User: How can a small helical binder grip a site where exposed strands mix hydrophobic side chains with charged ones, flanked by loops carrying both acids and bases? The target is an MmpS family membrane protein from Pseudonocardiaceae.

Target: MIKKTLSATVAVAAVAGLAACSNPTGKSWAITYEVTADSTASVTEISYGQSPDRYQDKVSQHKMDGPLGLPWKQDVIVSAGKDASVTATPSGAVTLSCRILLDKTKELAKASSPAPGKPVTCKHTTDS

Starting minibinder: QNYYTTEYYIYRARIERKLEEGNPEKAVKLAKEYKKKDNYKEFLIDAKNLFLFYYGEAGYYYFKQVFQ

Co-folded model of the target and the binder:
């Protein structure tokens, strides 16, 4: 029985500078959008940016018509250097909050509605 | 026909991020989570190339030992 292990410390190589140049499909980011409310609520519309499943270096807006329940989450791909964005319109006089996460954990953006009943928008220009 | 789904690219992006951060063990765990998909063989070719890109021959060798 042969066991080979490579510790994380042995694999630390300074080759990060080549990532953007030699990656054949281009770099993209795993983005999660979240929309929540301060009370039981729904939204009449959510619009969010995502890159297509195809090899296009762009972001398109995808709109979902309500009523949609909260909390709401959506995982997408966003091409490097393009904007991740989400906008949600509440059904009633509630305050909405949104977040944009990288890798389901790192918060890239956070916002709340400017007033009850107003839409909330989160936007973040992703790194190249 | 649909080897390059949204989920494929989400996992690829997550793996790439972990390799860039210097966490190849987490990248391996993510690749193994993808194992049930019909396009797993294609996915592993991409993952292998990412390990090679970020860690050179050491990354390639590590990948081979883990996934054979």
């Amino acid at each position: 029985m042969i066991k080979k292990t490579l510790s994380a410390t042995v694999a630390v190589a300074a080759v990060a500078g080549l990532a953007a140049c030699s990656n054949p499909t281009g770099k993209s980011w795993a983005i999660t959008y979240e929309v929540t409310a301060d009370s039981t609520a729904s939204v009449t519309e959510i619009s969010y940016g995502q890159s297509p499943d195809r090899y296009q270096d762009k972001v398109s807006q995808h709109k979902m018509d309500g009523p949609l329940g909260l909390p709401w989450k959506q995982d997408v791909i966003v091409s490097a250097g393009k904007d991740a964005s989400v906008t949600a319109t509440p059904s009633g006089a509630v305050t909405l909050s949104c977040r944009i996460l990288l890798d389901k954990t790192k918060e890239l953006a956070k916002a709340s509605s400017p007033a009850p009943g107003k839409p909330v928008t989160c936007k973040h220009t992703t790194d190249s | 026909q649909n080897y390059y789904t949204t989920e494929y690219y989400i996992y690829r992006a997550r793996i790439e991020r972990k390799l860039e951060e210097g966490n190849p063990e987490k990248a391996v765990k993510l690749a193994k989570e993808y194992k049930k998909k019909d396009n797993y063989k294609e996915f592993l070719i991409d993952a292998k190339n990412l390990f090679l890109f970020y860690y050179g021959e050491a990354g390639y060798y590590y990948f081979k030992q883990v996934f054979q």

Model: It has to cover nonpolar surface without burying charges that lack a partner. All structures and binding effects here are computed predictions, not laboratory measurements. Each trial makes replacements in the parent, the best binder so far, and is compared with it.

User: What comes of alanine 13 to leucine with tyrosine 62 to phenylalanine?

Model: Predicted affinity falls. These replacements make helices 1 and 4 more hydrophobic, but neither the parent nor the variant has a reliable placement on the target, so contacts cannot explain it.

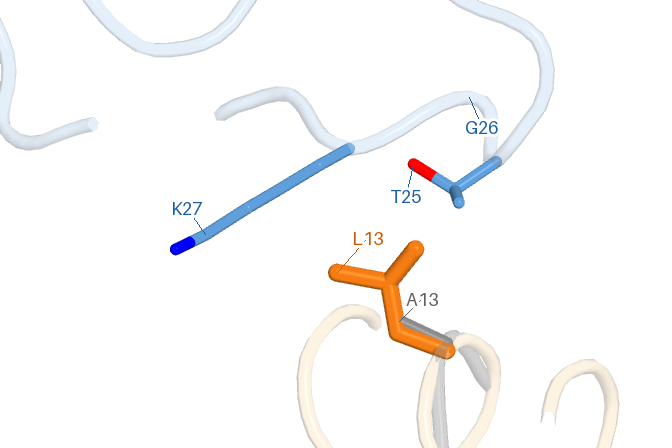
Alanine 13 to leucine, overlaid near target Thr25, Gly26 and Lys27, with the old side chain gray, the new orange and target residues blue. Only one of the repeated predictions is pictured each time, with dashes for its possible hydrogen bonds; the text goes by what most predictions agree on, which may be fewer bonds.

User: And alanine 13 to methionine with tyrosine 55 to phenylalanine, in helix 3?

Model: Computed binding goes down, again with no dependable complex to interpret.

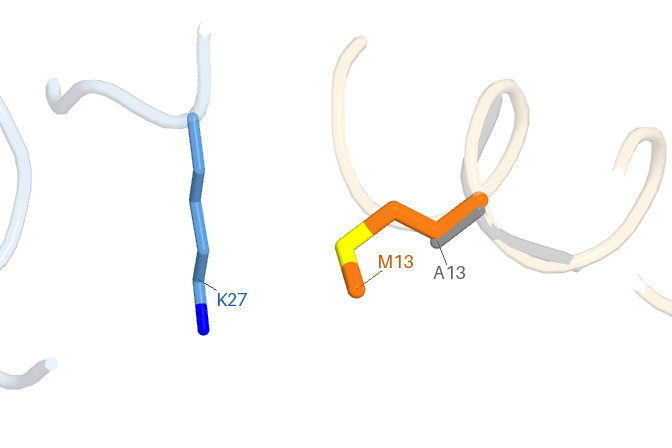
Alanine 13 to methionine, overlaid near target Lys27.

User: What about isoleucine 10 to phenylalanine, asparagine 23 to aspartate and lysine 32 to arginine?

Model: Predicted affinity rises, making this the parent. The binder now has a defined position, with Phe10 in helix 1 against target Ala30, Ile31, Asp75 and Lys104. A flat ring plausibly suits this patch of strand and side-chain carbons. The other two replacements make no lasting contact, though their share is not isolated.

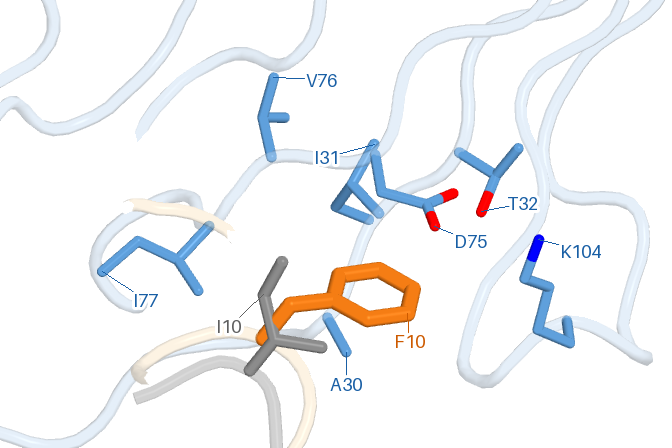
Isoleucine 10 to phenylalanine beside target Ala30, Ile31, Asp75 and Lys104.

User: Phenylalanine 10 to tyrosine, alanine 13 to asparagine and glutamate 16 to aspartate?

Model: Predicted affinity falls sharply, and the placement becomes uncertain. In the parent, Ala13 rests on target Trp29 and Ala30, while Glu16 grazes target Asn23. Polar groups at binder positions 10 and 13 may be costly to bury.

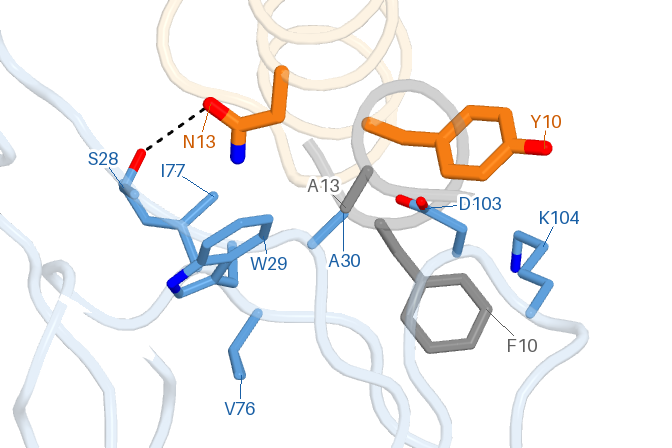
Phenylalanine 10 to tyrosine and alanine 13 to asparagine near target Trp29 and Ala30.

User: How about phenylalanine 10 to glutamate, arginine 12 to proline and alanine 13 to valine?

Model: Computed binding goes down steeply, leaving no credible complex. Removing Arg12 could ease repulsion from target Arg54, but proline tends to break helices, and glutamate puts an acid where the ring meets target Asp75.

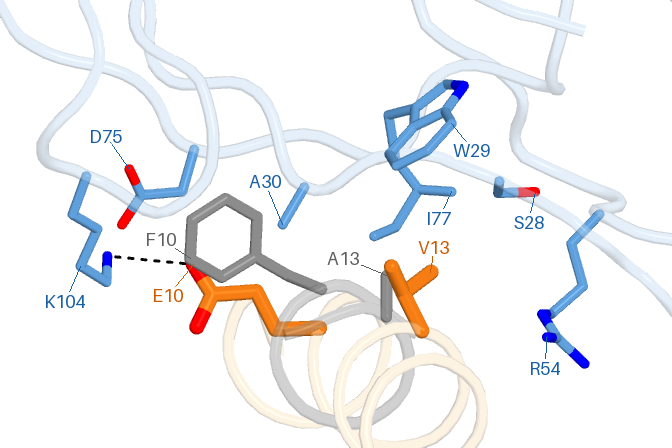
Phenylalanine 10 to glutamate and alanine 13 to valine near target Trp29 and Asp75.

User: Threonine 6 to glycine, tyrosine 9 to isoleucine and arginine 12 to lysine?

Model: Predicted affinity falls, and the binder has no settled position. The parent's Tyr9 lies against target Asp53, Arg54 and Ile77. Losing that ring may matter, and glycine may loosen helix 1.

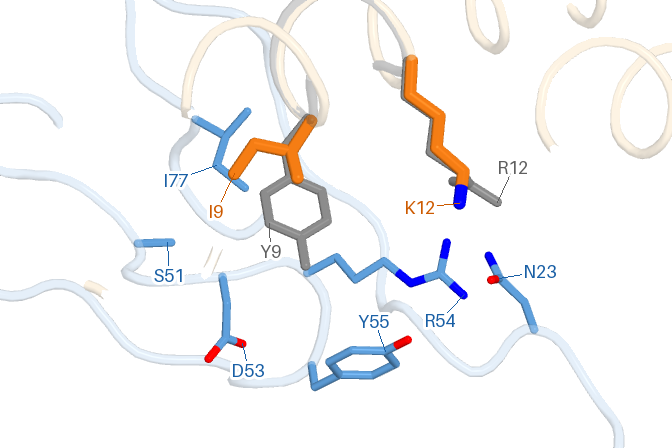
Tyrosine 9 to isoleucine and arginine 12 to lysine, overlaid near target Arg54 and Ile77.

User: What do arginine 14 to methionine and phenylalanine 53 to tyrosine do?

Model: Computed binding goes up, and both carry forward. Met14 keeps arginine's contact with target Asp103 but leaves target Ala30. In helix 3, where Phe53 has no stable partner, Tyr53 meets target Ser22 and Asn23 and hydrogen-bonds to their backbone. The added hydroxyl is a plausible contributor, but either replacement could be responsible.

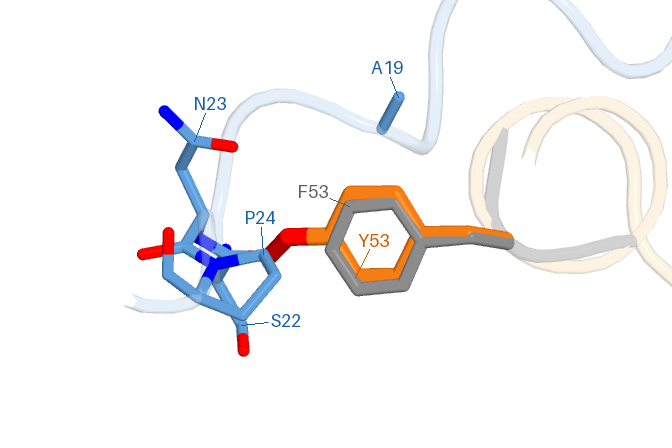
Phenylalanine 53 to tyrosine, overlaid beside target Ser22 and Asn23.

User: Threonine 6 to isoleucine with lysine 41 to glutamate?

Model: Predicted affinity holds about level, so the parent stays. Thr6 only brushes target Asp75 and Val76, whereas Ile6 sits against target Val76 and Ile77. However, the binder shifts and Tyr53 loses its hydrogen bond to target Asn23, perhaps cancelling a gain. Position 41 stays out of contact.

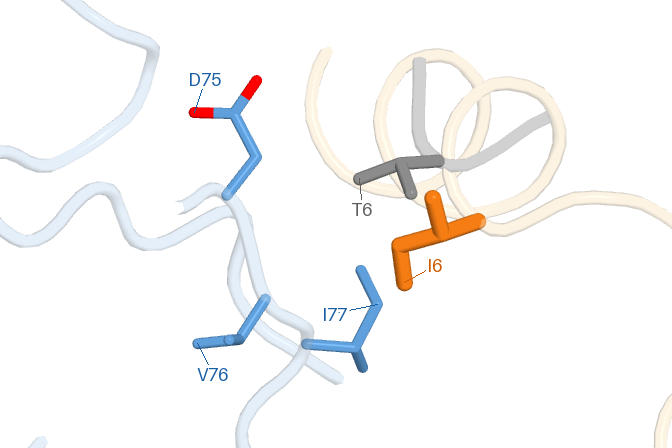
Threonine 6 to isoleucine beside target Asp75, Val76 and Ile77.

User: Phenylalanine 10 to isoleucine, tyrosine 53 to tryptophan and glycine 56 to valine?

Model: Predicted affinity falls a long way. In a shifted complex, Ile10 trades target Ile31 and Lys104 for Val76 and Ile77. Trp53 loses tyrosine's hydrogen bonds, and loop residue 56 loses a faint touch on target Val15. Disturbing two attachment points together may explain the size.

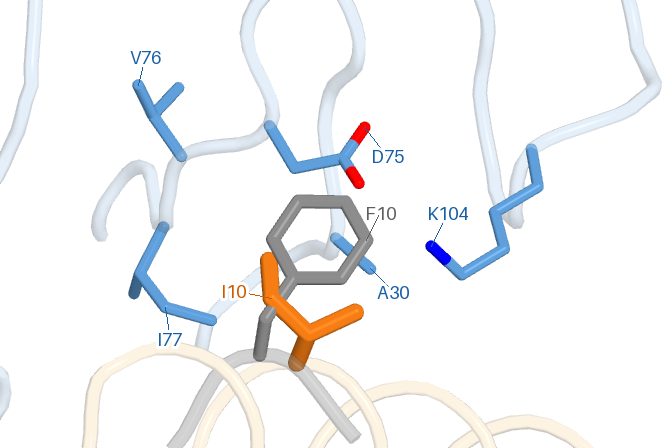
Phenylalanine 10 to isoleucine, overlaid near target Ala30, Val76 and Ile77.

User: And phenylalanine 10 to tyrosine, glutamate 16 to aspartate and glutamine 65 to isoleucine?

Model: Computed binding goes down heavily, with no trustworthy placement even though Ala13 is retained. The parent's Glu16 only skims target Asn23 and Lys27, and Gln65 has no regular partner, so suspicion rests on the hydroxyl at position 10, without clearing Asp16.

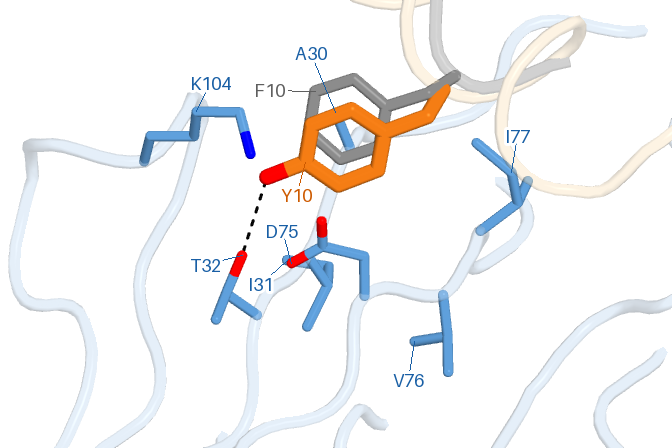
Phenylalanine 10 to tyrosine near target Ala30, Ile31 and Asp75.

User: What about asparagine 2 to proline, threonine 6 to isoleucine and tyrosine 9 to asparagine?

Model: Predicted affinity rises, giving a new parent. Asn9 hydrogen-bonds to target Arg54, which tyrosine simply leans on, and keeps contact with target Ile77. An amide oxygen is a natural partner for arginine. Ile6 settles on target Asp75, while Pro2, in a loop, stays free. The binder shifts, bringing Arg12 against target Arg54 and loosening Tyr53 from target Ser22 and Asn23, so the gain probably reflects a trade.

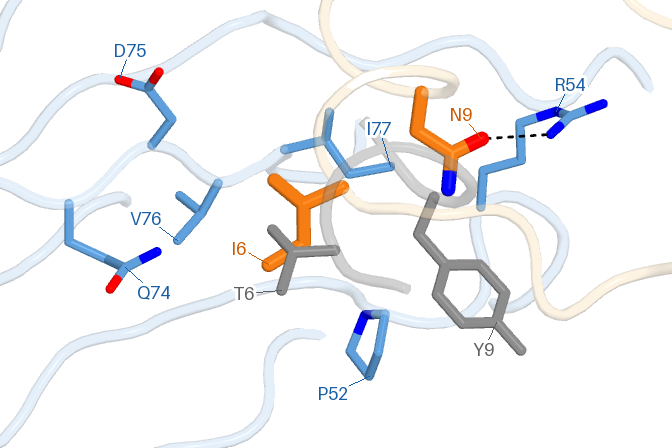
Tyrosine 9 to asparagine and threonine 6 to isoleucine near target Arg54, Asp75 and Ile77.

User: Proline 2 to asparagine, phenylalanine 10 to aspartate and methionine 14 to isoleucine?

Model: There is a large fall in predicted affinity, and no reliable complex forms. Aspartate removes the ring and may repel target Asp75. Branched Ile14 may also fit target Asp103 less well than methionine.

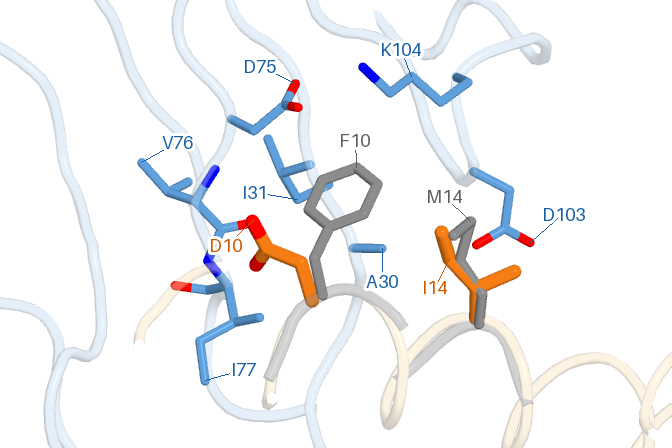
Phenylalanine 10 to aspartate and methionine 14 to isoleucine, overlaid near target Asp75 and Asp103.

User: Asparagine 9 to phenylalanine with phenylalanine 10 to methionine?

Model: Computed binding goes down. Phe9 touches target Arg54 and Ile77 but cannot supply the hydrogen bond. Met10 keeps most of the ring's partners but misses target Ile31, and the shifted binder lifts Ala13 off target Trp29. Hydrophobicity alone seems insufficient.

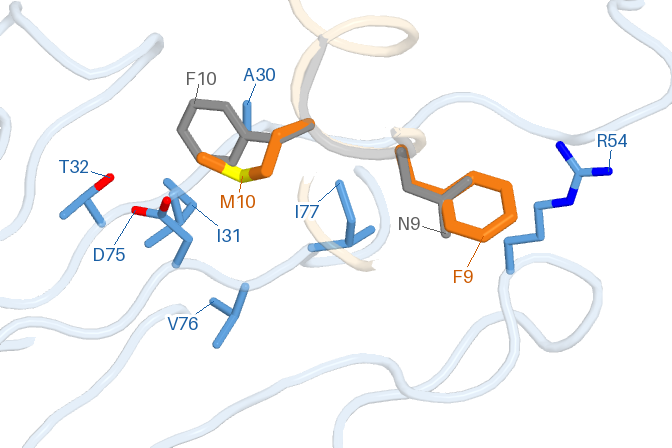
Phenylalanine 10 to methionine and asparagine 9 to phenylalanine, overlaid near target Ile31 and Arg54.

User: Arginine 12 to serine with alanine 13 to isoleucine?

Model: Predicted affinity falls. Ser12 loses arginine's hydrogen bond to the backbone of target Thr25 and hardly reaches target Arg54. Ile13 spreads across target Ser28, Trp29, Arg54 and Ile77, but the binder moves and Asn9 loses its hydrogen bond. The extra bulk may pry the helix out of position.

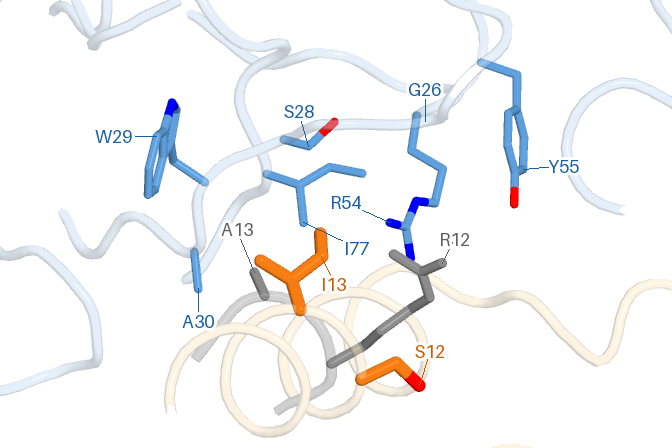
Alanine 13 to isoleucine and arginine 12 to serine near target Trp29 and Arg54.

User: Glutamate 21 to leucine with glutamate 57 to proline?

Model: Computed binding goes up, and this becomes the parent. These positions, in helices 1 and 4, have no persistent target partner before or after, so contacts do not explain the gain.

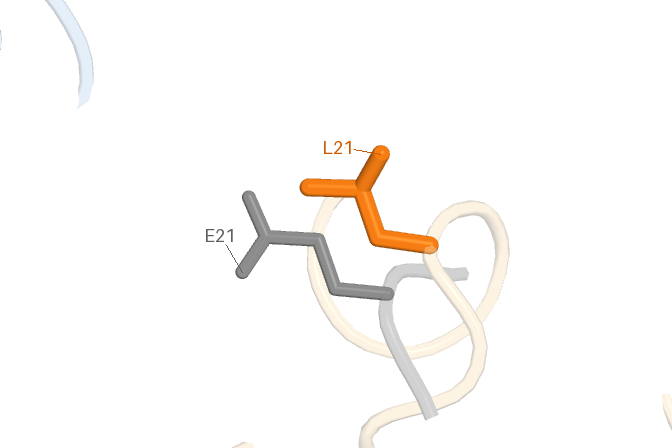
Glutamate 21 to leucine, with no target residue close enough to draw.

User: Phenylalanine 10 to tyrosine, methionine 14 to leucine and aspartate 46 to leucine?

Model: Predicted affinity falls sharply. Tyr10 gains a hydrogen bond to target Thr32, and Leu14 adds target Ala30 and Lys104. But Leu46, in helix 3, forfeits a salt bridge with target Arg54, and the shifted binder's Arg17 leaves target Leu102. The lost bridge may matter, though every trial with Tyr10 fares badly.

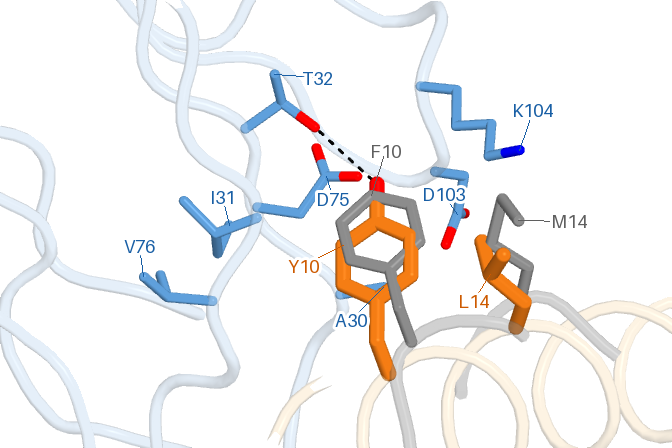
Phenylalanine 10 to tyrosine and methionine 14 to leucine near target Thr32, Asp103 and Lys104.

User: Tyrosine 61 to lysine with lysine 64 to leucine?

Model: Computed binding is essentially unchanged, and the parent stays. Neither helix 4 position engages the target in either design.

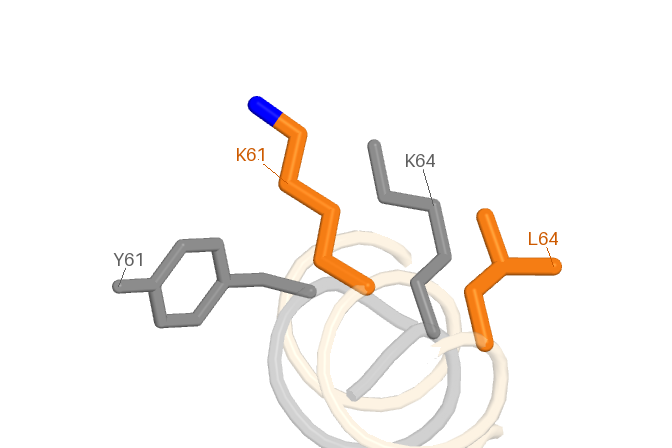
Tyrosine 61 to lysine and lysine 64 to leucine, with no target residue close enough to draw.

User: Isoleucine 6 to tyrosine with asparagine 9 to methionine?

Model: Predicted affinity falls steeply. Tyr6 leaves target Asp75 and hydrogen-bonds to target Gln50 and the Ser51 backbone. Met9 touches target Asp53 and Ile77 but lacks asparagine's bond to target Arg54. The binder shifts, and the new contacts apparently fail to make up for the old.

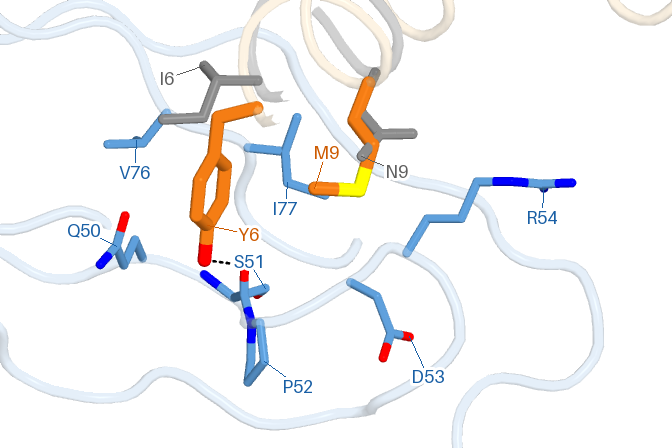
Isoleucine 6 to tyrosine and asparagine 9 to methionine near target Gln50, Ser51 and Arg54.

User: Which design is best overall?

Model: The parent that gains Leu21 and Pro57, with a confidently modelled interface and predicted affinity far above the start. It also carries Pro2, Ile6, Asn9, Phe10, Met14, Asp23, Arg32 and Tyr53.

Final minibinder: QPYYTIEYNFYRAMIERKLELGDPEKAVKLAREYKKKDNYKEFLIDAKNLFLYYYGPAGYYYFKQVFQ

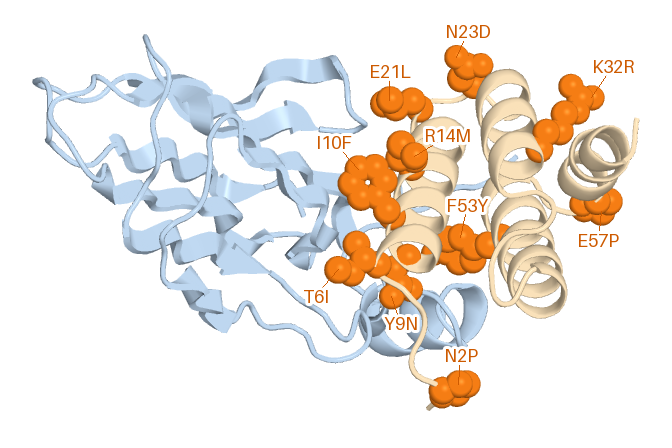
The final complex, with the target pale blue, the binder pale orange and side chains that differ from the start as orange spheres.

User: So what does this target want from a binder?

Model: The predictions favor an interface carried by helix 1, with phenylalanine at position 10 against target Ala30, Ile31, Asp75 and Lys104, and a small alanine at 13 beside target Trp29. Nonpolar Ile6 and Met14 flank these, on target Asp75 and Asp103.

Around that core they favor polar partners. Binder Asn9 and Asp46 pair with target Arg54, and Arg12 lies against it despite their like charges. Binder Arg17 and Glu20 form salt bridges with target Asp103 and Lys27 respectively, while Tyr53 rests on target Asn23.

They disfavor acids, tyrosine or aliphatic side chains at position 10, larger residues at 13, and trading the polar partners of target Arg54 for hydrophobic ones. Since every trial combines replacements, each of these preferences is an inference.